The target was a nuclear transport factor 2 family protein from Alphaproteobacteria, or possibly one domain of it.

Target sequence: MSESKDAVLRFYEAAASGDPDALAATVHEDFRAEAPPMLPWGGVTEGRDAVIARILPQLAANLNLETLKIASIYGEGEKVFVTLTAETLRGEPVMLGEDWTLRDGKPAAVRVYWFDPRPITDALAD

Starting nanobody, numbered sequentially along the chain: QVQLQESGGGLVQAGGSLRLSCAASGTNFRILKMGWYRQAPGKEREFVAAITSGGSTKYADSVKGRFTISRDNAKNTVYLQMNSLKPEDTAVYYCAVKAFDREELEFTQYWGQGTQVTVSS

The two are predicted to dock like this:
């Protein structure tokens, strides 16, 4: 496992823990996240603290992070791409691709793709 | 490989107290969930208590109000304070942790060897 892949895996471990300090330690202070615009946490969020404050509660409210499984992880150097599966709190499967950019061996940005966002967006329409 | 070491078991009179500890080692990643299960002779292993890394707790109905789970994230250690012990609490107590397995690329539950708790009447 490359150092770049390990750095990204530490993010997933920390995010699932629900510990915002542990999560903050895995990324740069200027960390940037981009998520699909139809999600409650969609669009671009700039800054590590803003990402943690805005996005982590939304993930915990919608996904069972203990079900997270990395299906594939590719890349080296400053680029890592992850595909993963998880379940919603209702047990509905979701599949995501996450495009990571690192700087100096530490995550600086992620762009998130959802194969099918309807398990989340349908629940919002209720 | 994750290693779990339980301690604090023993013999105690009914109405007494014990404090169990479980330390996780052999891992460089944060433990997601820590918990306790127990198994009495001739019975299936049953859930006792669990705590997430964020501090949320859950208890089996049979121990609510008497047992308290806590954790020290810096030490990867979970504690089970057992008060008002009854003979029915006699069992082997197992520590369990859920941690990300870098080889399986998913969260996996790991078990300790167990510590005996015996409550005499």

Every structure and binding effect described here was predicted by computer, and none was measured.

The first trial introduced L32F and L105I into the starting nanobody. Leu32, in CDR1, lay against the target's Glu66, while Leu105, in CDR3, packed on the target's Leu9 and Ile70 and shared a backbone hydrogen bond with the latter. The variant was predicted to bind worse, and it could not be placed reliably on the target. Isoleucine branches closer to the backbone than leucine and may have fitted poorly beside Ile70, although the bulkier Phe32 could also have been responsible.

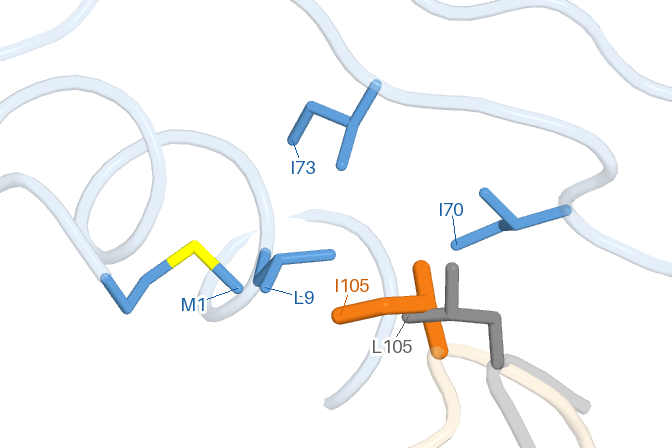
L105I near the target's Leu9, Ile70 and Ile73, with the old side chain in gray, the new one in orange and target residues in blue. Here and below, any dashes link polar atoms that lie close in one sampled model; the text goes by what most predictions agree on, which may be fewer bonds.

The second trial combined S53T, K98R, F100Y and F107K. Ser53 of CDR2 hydrogen-bonded to the backbone of target Ser17, and Lys98 of CDR3 formed a salt bridge with target Glu66. Also in CDR3, Phe100 covered the target's Leu9, Glu13 and Ile70, and Phe107 its Ala16, Glu66 and Leu68. Set against the current lead, still the starting sequence, the variant had inferior computed binding and no dependable binding mode. Putting a charged lysine on a partly hydrophobic surface was one plausible cost among the four changes.

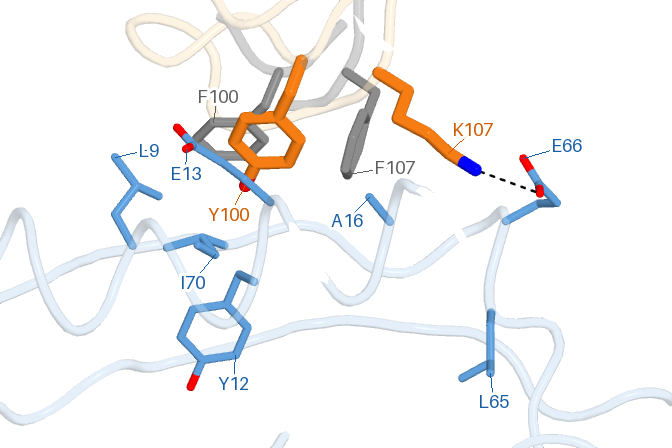
F107K and F100Y beside the target's Leu9, Tyr12, Glu13, Ala16 and Ile70.

The third trial paired K33N with R102K. Lys33 of CDR1 made another salt bridge to target Glu66. Arg102 of CDR3 bridged the target's Asp6 and Glu13 and rested on Leu9, despite the like charge of Arg10 nearby. With these substitutions, predicted affinity was lower, and the geometry of the complex was uncertain. Asparagine cannot form a salt bridge, and lysine lacks the broad guanidinium group that helps arginine engage two carboxylates, so either change may have weakened the pairing with the target's acids.

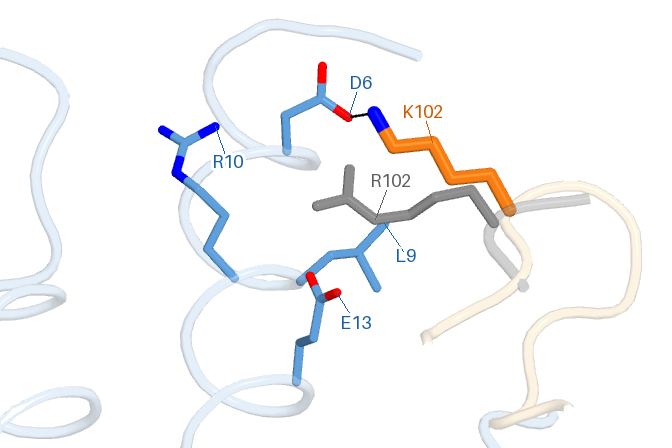
R102K among the target's Asp6, Leu9, Arg10 and Glu13.

In the fourth trial, R30Y replaced a CDR1 arginine that paired with target Asp19, and F107R replaced the ring lying on target Ala16, Glu66 and Leu68. Relative to the current lead, the pair seemed in the calculations to disfavor complex formation. No trustworthy pose emerged. The loss of a salt bridge, the arrival of a charge beside hydrophobic residues, or both could have accounted for this.

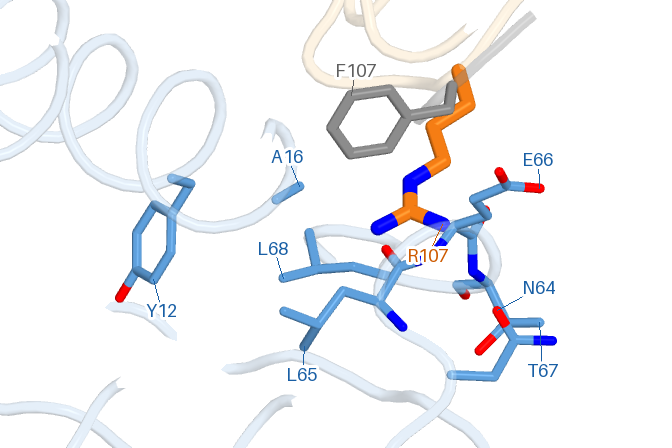
F107R near the target's Tyr12, Ala16, Glu66 and Leu68, with the variant overlaid on the earlier design's pose.

The fifth trial made F29M, R30K, L32N and R102A. Phe29 of CDR1 had no lasting contact with the target, whereas Arg30 paired with its Asp19, Leu32 touched its Glu66, and Arg102 bridged its Asp6 and Glu13. Under these substitutions the modelled interface became weaker, and the nanobody's position was left in doubt. Alanine could preserve neither salt bridge of Arg102, a likely penalty that could not be separated from the CDR1 changes.

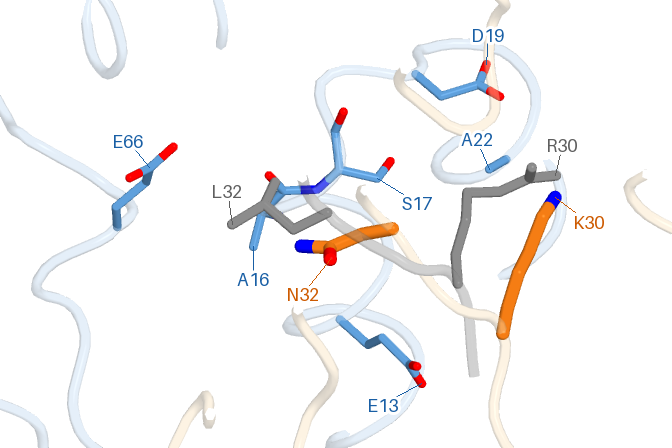
R30K and L32N near the target's Glu13, Ser17, Asp19 and Glu66.

The sixth trial tested T52S alone, at a CDR2 threonine that made no consistent contact with the target. The variant was predicted to bind about as well as the current lead and was not retained. Ser52 also stayed clear of the target, while the nanobody's Ile31 came to touch target Glu13. Removing a methyl group outside the contact surface apparently mattered little.

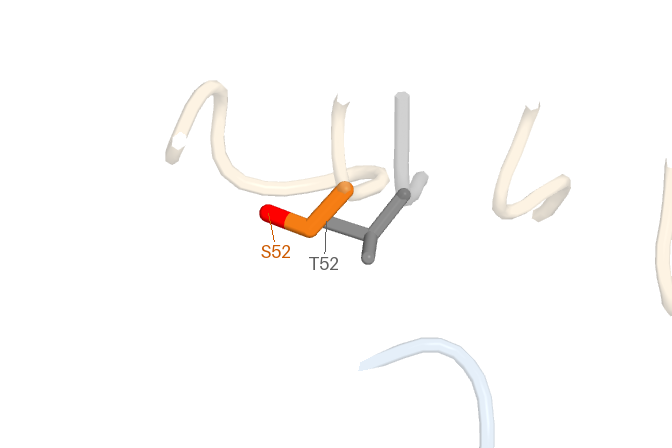
T52S, with no target residue close enough to be drawn.

The seventh trial placed L32Y at the leucine resting on target Glu66. Its computed binding was essentially indistinguishable from that of the current lead, which was kept. Tyr32 packed on target Glu13 and hydrogen-bonded to it, and Ile31 touched the same residue. The new contacts may simply have offset the old one, since a hydrogen bond to an exposed carboxylate competes with water and often yields little.

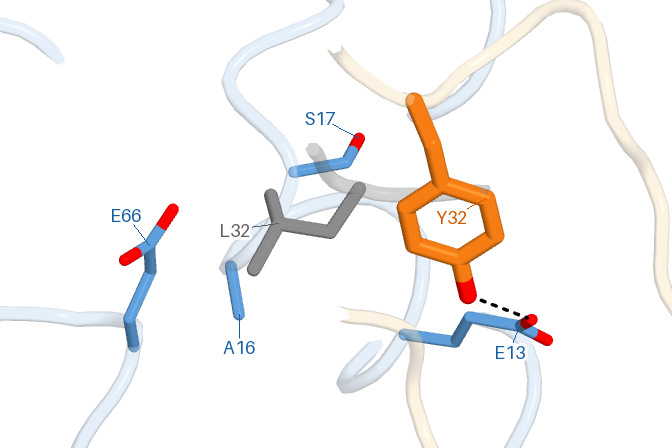
L32Y with the target's Glu13, Ala16, Ser17 and Glu66.

The eighth trial made E106D, shortening a CDR3 glutamate that lay against target Lys69. Predicted affinity was much higher, and the variant became the current lead. Asp106 itself made no stable contact, but the nanobody shifted on the target. Arg30 exchanged its salt bridge with target Asp19 for one with Glu13, Leu32 packed on Glu13, and Thr52 gained a hydrogen bond to Asp19. Leu105 lost its backbone hydrogen bond to target Ile70. The gain probably came from this new seating, although the contacts did not explain why a shorter side chain brought it about.

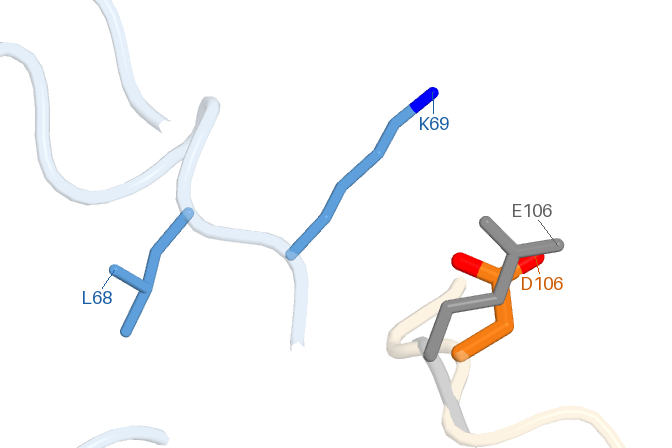
E106D beside the target's Leu68 and Lys69.

The ninth trial examined K33R, at a lysine that now only grazed target Ser17. The substitution seemed to leave modelled complex formation unaffected and was not adopted. Arg33 brushed the target's Ala16, Ser17 and Gly18 without engaging them firmly. One long, positively charged side chain evidently served about as well as the other.

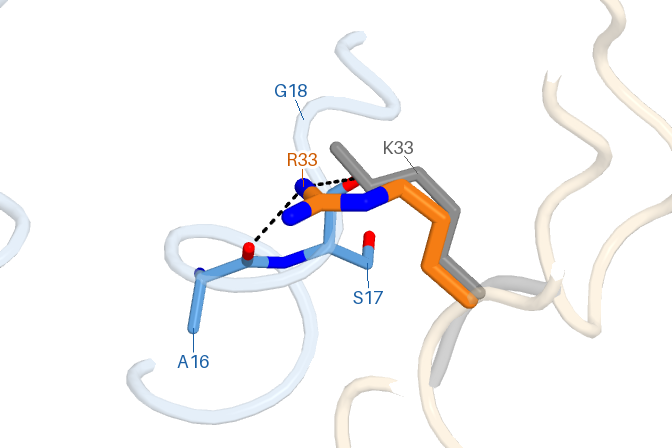
K33R next to the target's Ala16, Ser17 and Gly18.

The tenth trial combined R30A, L32Y, F100K and F107N. Arg30 paired with target Glu13, and Leu32 lay on Glu13 and Ser17. Phe100 covered the target's Leu9, Glu13 and Ile70, and Phe107 its Tyr12, Glu13, Ala16 and Ile70. The predicted interface became far weaker, with no credible arrangement of the two proteins. Both rings had sat between a target helix and the strand bearing Ile70, and polar replacements would be expected to cover that hydrophobic surface poorly. The missing Arg30 salt bridge may have added to the loss.

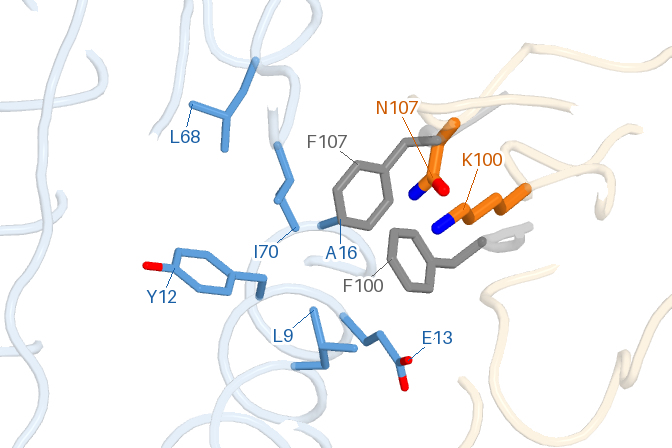
F100K and F107N near the target's Leu9, Tyr12, Ala16 and Ile70, with the variant superimposed on the earlier design's pose.

The eleventh trial made R30N, S56G, R102A and F107W. The two arginines both paired with target Glu13, and Arg102 also with Asp6. Ser56 of CDR2 touched target Asp19, while Phe107 occupied the surface around Tyr12, Ala16 and Ile70. The variant was predicted to bind far worse, and its placement was unreliable. Stripping both positive partners from Glu13 was a likely cause, though the larger tryptophan or the loss of Ser56 could have contributed.

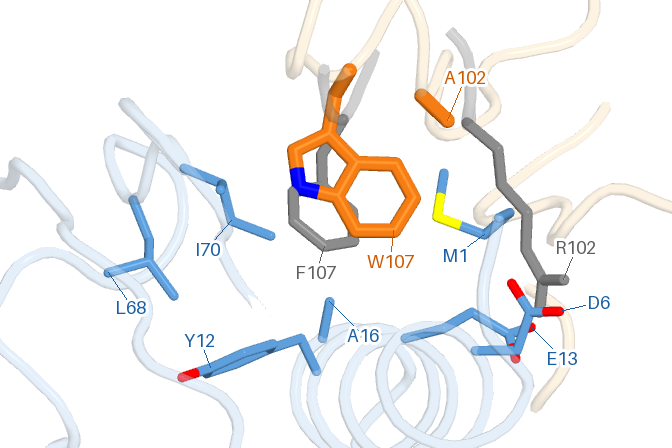
F107W and R102A with the target's Asp6, Tyr12, Glu13, Ala16 and Ile70.

The twelfth trial brought together N28G, K33R, T52S and D106E. Asn28 of CDR1 and Asp106 made no regular contact with the target, Lys33 skimmed its Ser17, and Thr52 hydrogen-bonded to its Asp19. Against the current lead, computed binding was superior, and all four substitutions were carried forward. Ser52 kept the bond to Asp19, Arg33 still only skimmed Ser17, and Gly28 and Glu106 stayed off the target. Lys98 traded a hydrogen bond to the backbone of target Ala16 for packing on that residue, and Arg102 settled against Leu9. These small adjustments did not identify the source of the gain. Restoring glutamate did indicate, however, that the new seating no longer needed Asp106.

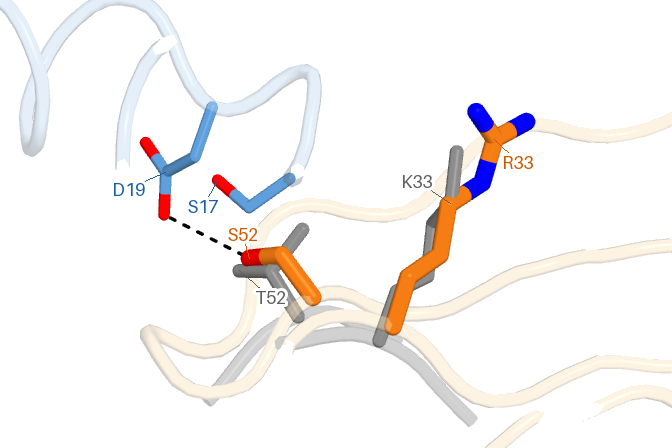
T52S and K33R beside the target's Ser17 and Asp19.

The thirteenth trial introduced R30N, L32F, K98R and F100I. Arg30 paired with target Glu13, Leu32 touched Glu13 and Ser17, Lys98 lay on Ala16 and paired with Glu66, and Phe100 covered Leu9, Glu13 and Ile70. With these substitutions, predicted affinity was lower. The nanobody moved, Asn30 and Arg98 made no lasting contacts, and Phe32 retained only Glu13. Ile100 gained a backbone hydrogen bond to Glu13 but no longer reached Leu9. Ser56 left target Asp19, while Ser53 bonded to it and Arg102 touched target Met1. The new contacts apparently did not compensate for the lost salt bridges and reduced hydrophobic cover.

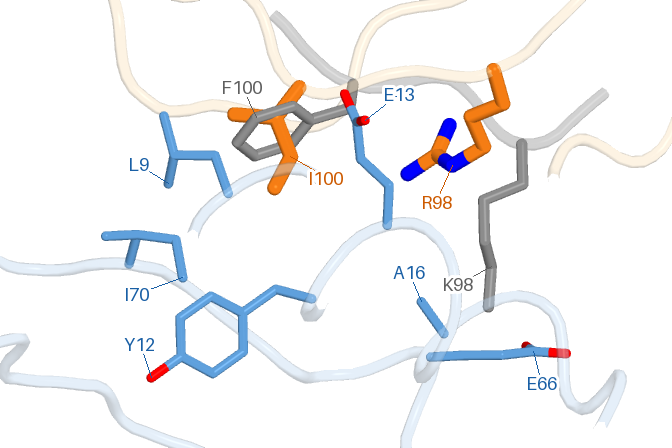
F100I and K98R near the target's Leu9, Glu13, Ala16, Glu66 and Ile70.

The fourteenth trial combined L32F, S56G, R102L and L105R. Leu32 rested on target Glu13 and Ser17, Ser56 on Asp19, and Arg102 bridged Asp6 and Glu13. Leu105 packed on the target's Leu9, Ile70, Ser72 and Ile73. In the calculations, the set seemed to strongly disfavor complex formation. Leu102 only grazed target Met1, Gly56 made no contact, and Arg105 lay on Ile70 and Ala71, bonding to the latter's backbone. The whole nanobody slid, carrying Phe32 to target Leu9 and Arg10, Arg30 from Glu13 to Asp6, Arg33 to Glu13, and Ser52 away from Asp19. Placing a hydrocarbon at an acidic site and a charge at a hydrophobic one probably helped to dislodge it.

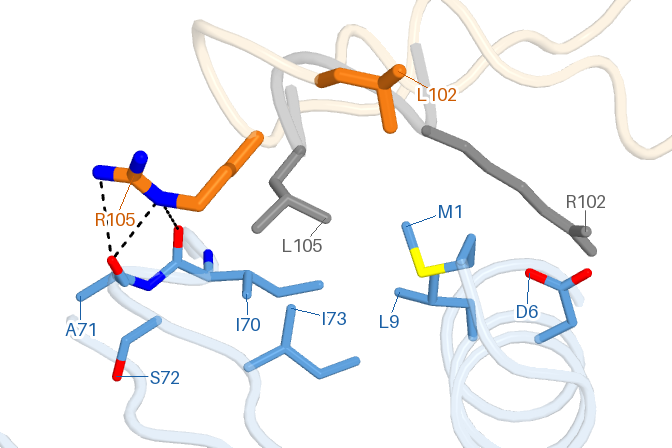
L105R and R102L with the target's Met1, Asp6, Leu9, Ile70, Ala71 and Ile73.

The fifteenth trial paired F29L with K58E. Phe29 had no steady partner on the target, and Lys58 of CDR2 made only glancing contact with its Gly18. Under these substitutions the modelled interface became stronger, and the variant became the current lead. Neither new residue held a contact with the target, but Arg33 gained a hydrogen bond to the backbone of target Ser17, and Lys98 regained its bond to the backbone of Ala16. The benefit was probably indirect, perhaps through a small adjustment of the loops, and could not be assigned to either substitution.

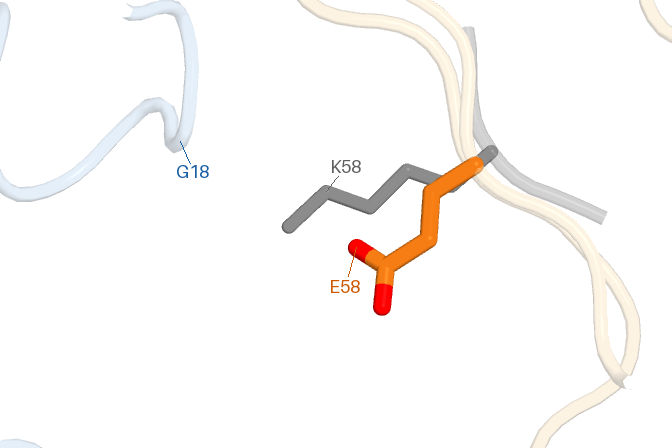
K58E near the target's Gly18.

The sixteenth trial tested R33I, at the arginine that packed on target Ser17 and bonded to its backbone. The variant was predicted to bind far worse and was set aside. Ile33 still touched Ser17 but could not donate a side-chain hydrogen bond. Carbonyls at the end of a helix tend to attract positive groups, which may explain why lysine and arginine had both served here while a branched hydrocarbon did not.

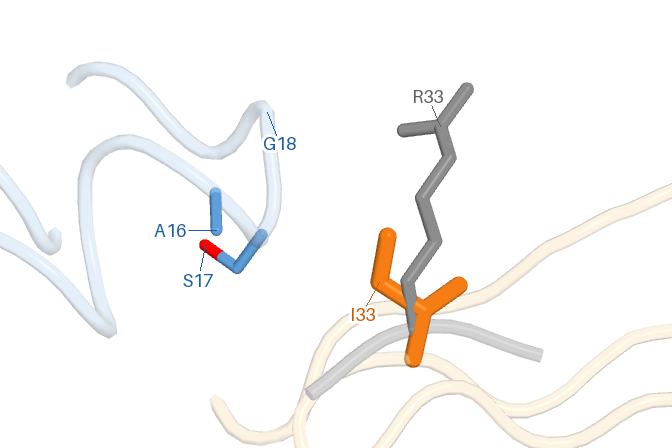
R33I beside the target's Ala16, Ser17 and Gly18.

The best design was therefore that of the fifteenth trial, which differed from the start by N28G, F29L, K33R, T52S and K58E. It was predicted to bind far better than the starting nanobody, and its interface was modelled with confidence.

Final sequence: QVQLQESGGGLVQAGGSLRLSCAASGTGLRILRMGWYRQAPGKEREFVAAISSGGSTEYADSVKGRFTISRDNAKNTVYLQMNSLKPEDTAVYYCAVKAFDREELEFTQYWGQGTQVTVSS

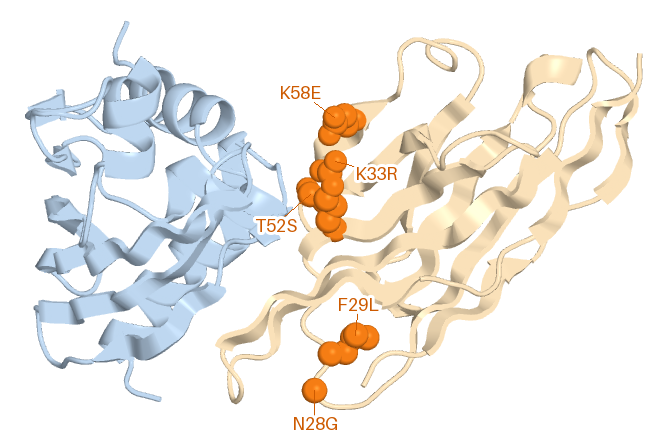
The whole final complex, with the target in pale blue, the nanobody in pale orange and the side chains that differ from the start as orange spheres.

For this target, the predictions favored a hydrophobic CDR3 center bordered by positive charges. Phe100, Leu105 and Phe107 of the nanobody covered the helix-and-strand surface formed by the target's Leu9, Tyr12, Ala16, Ile70 and Ile73. Around them, Arg102 paired with target Asp6 and Glu13, Arg30 with Glu13, and Lys98 with Glu66. Arg33 and Lys98 donated hydrogen bonds to the target backbone at Ser17 and Ala16, Leu32 packed on target Glu13 and Ser17, and the small polar Ser52 and Ser56 met target Asp19.

The predictions argued most directly against replacing the long, basic side chain at position 33 with a hydrophobic one. They also disfavored charged or polar replacements at 100, 105 and 107 and the loss of arginine at 30 or 102, although these were tested only in combinations. The favored designs kept the central side chains and varied peripheral positions, where small changes appeared to improve how the nanobody sat on the target.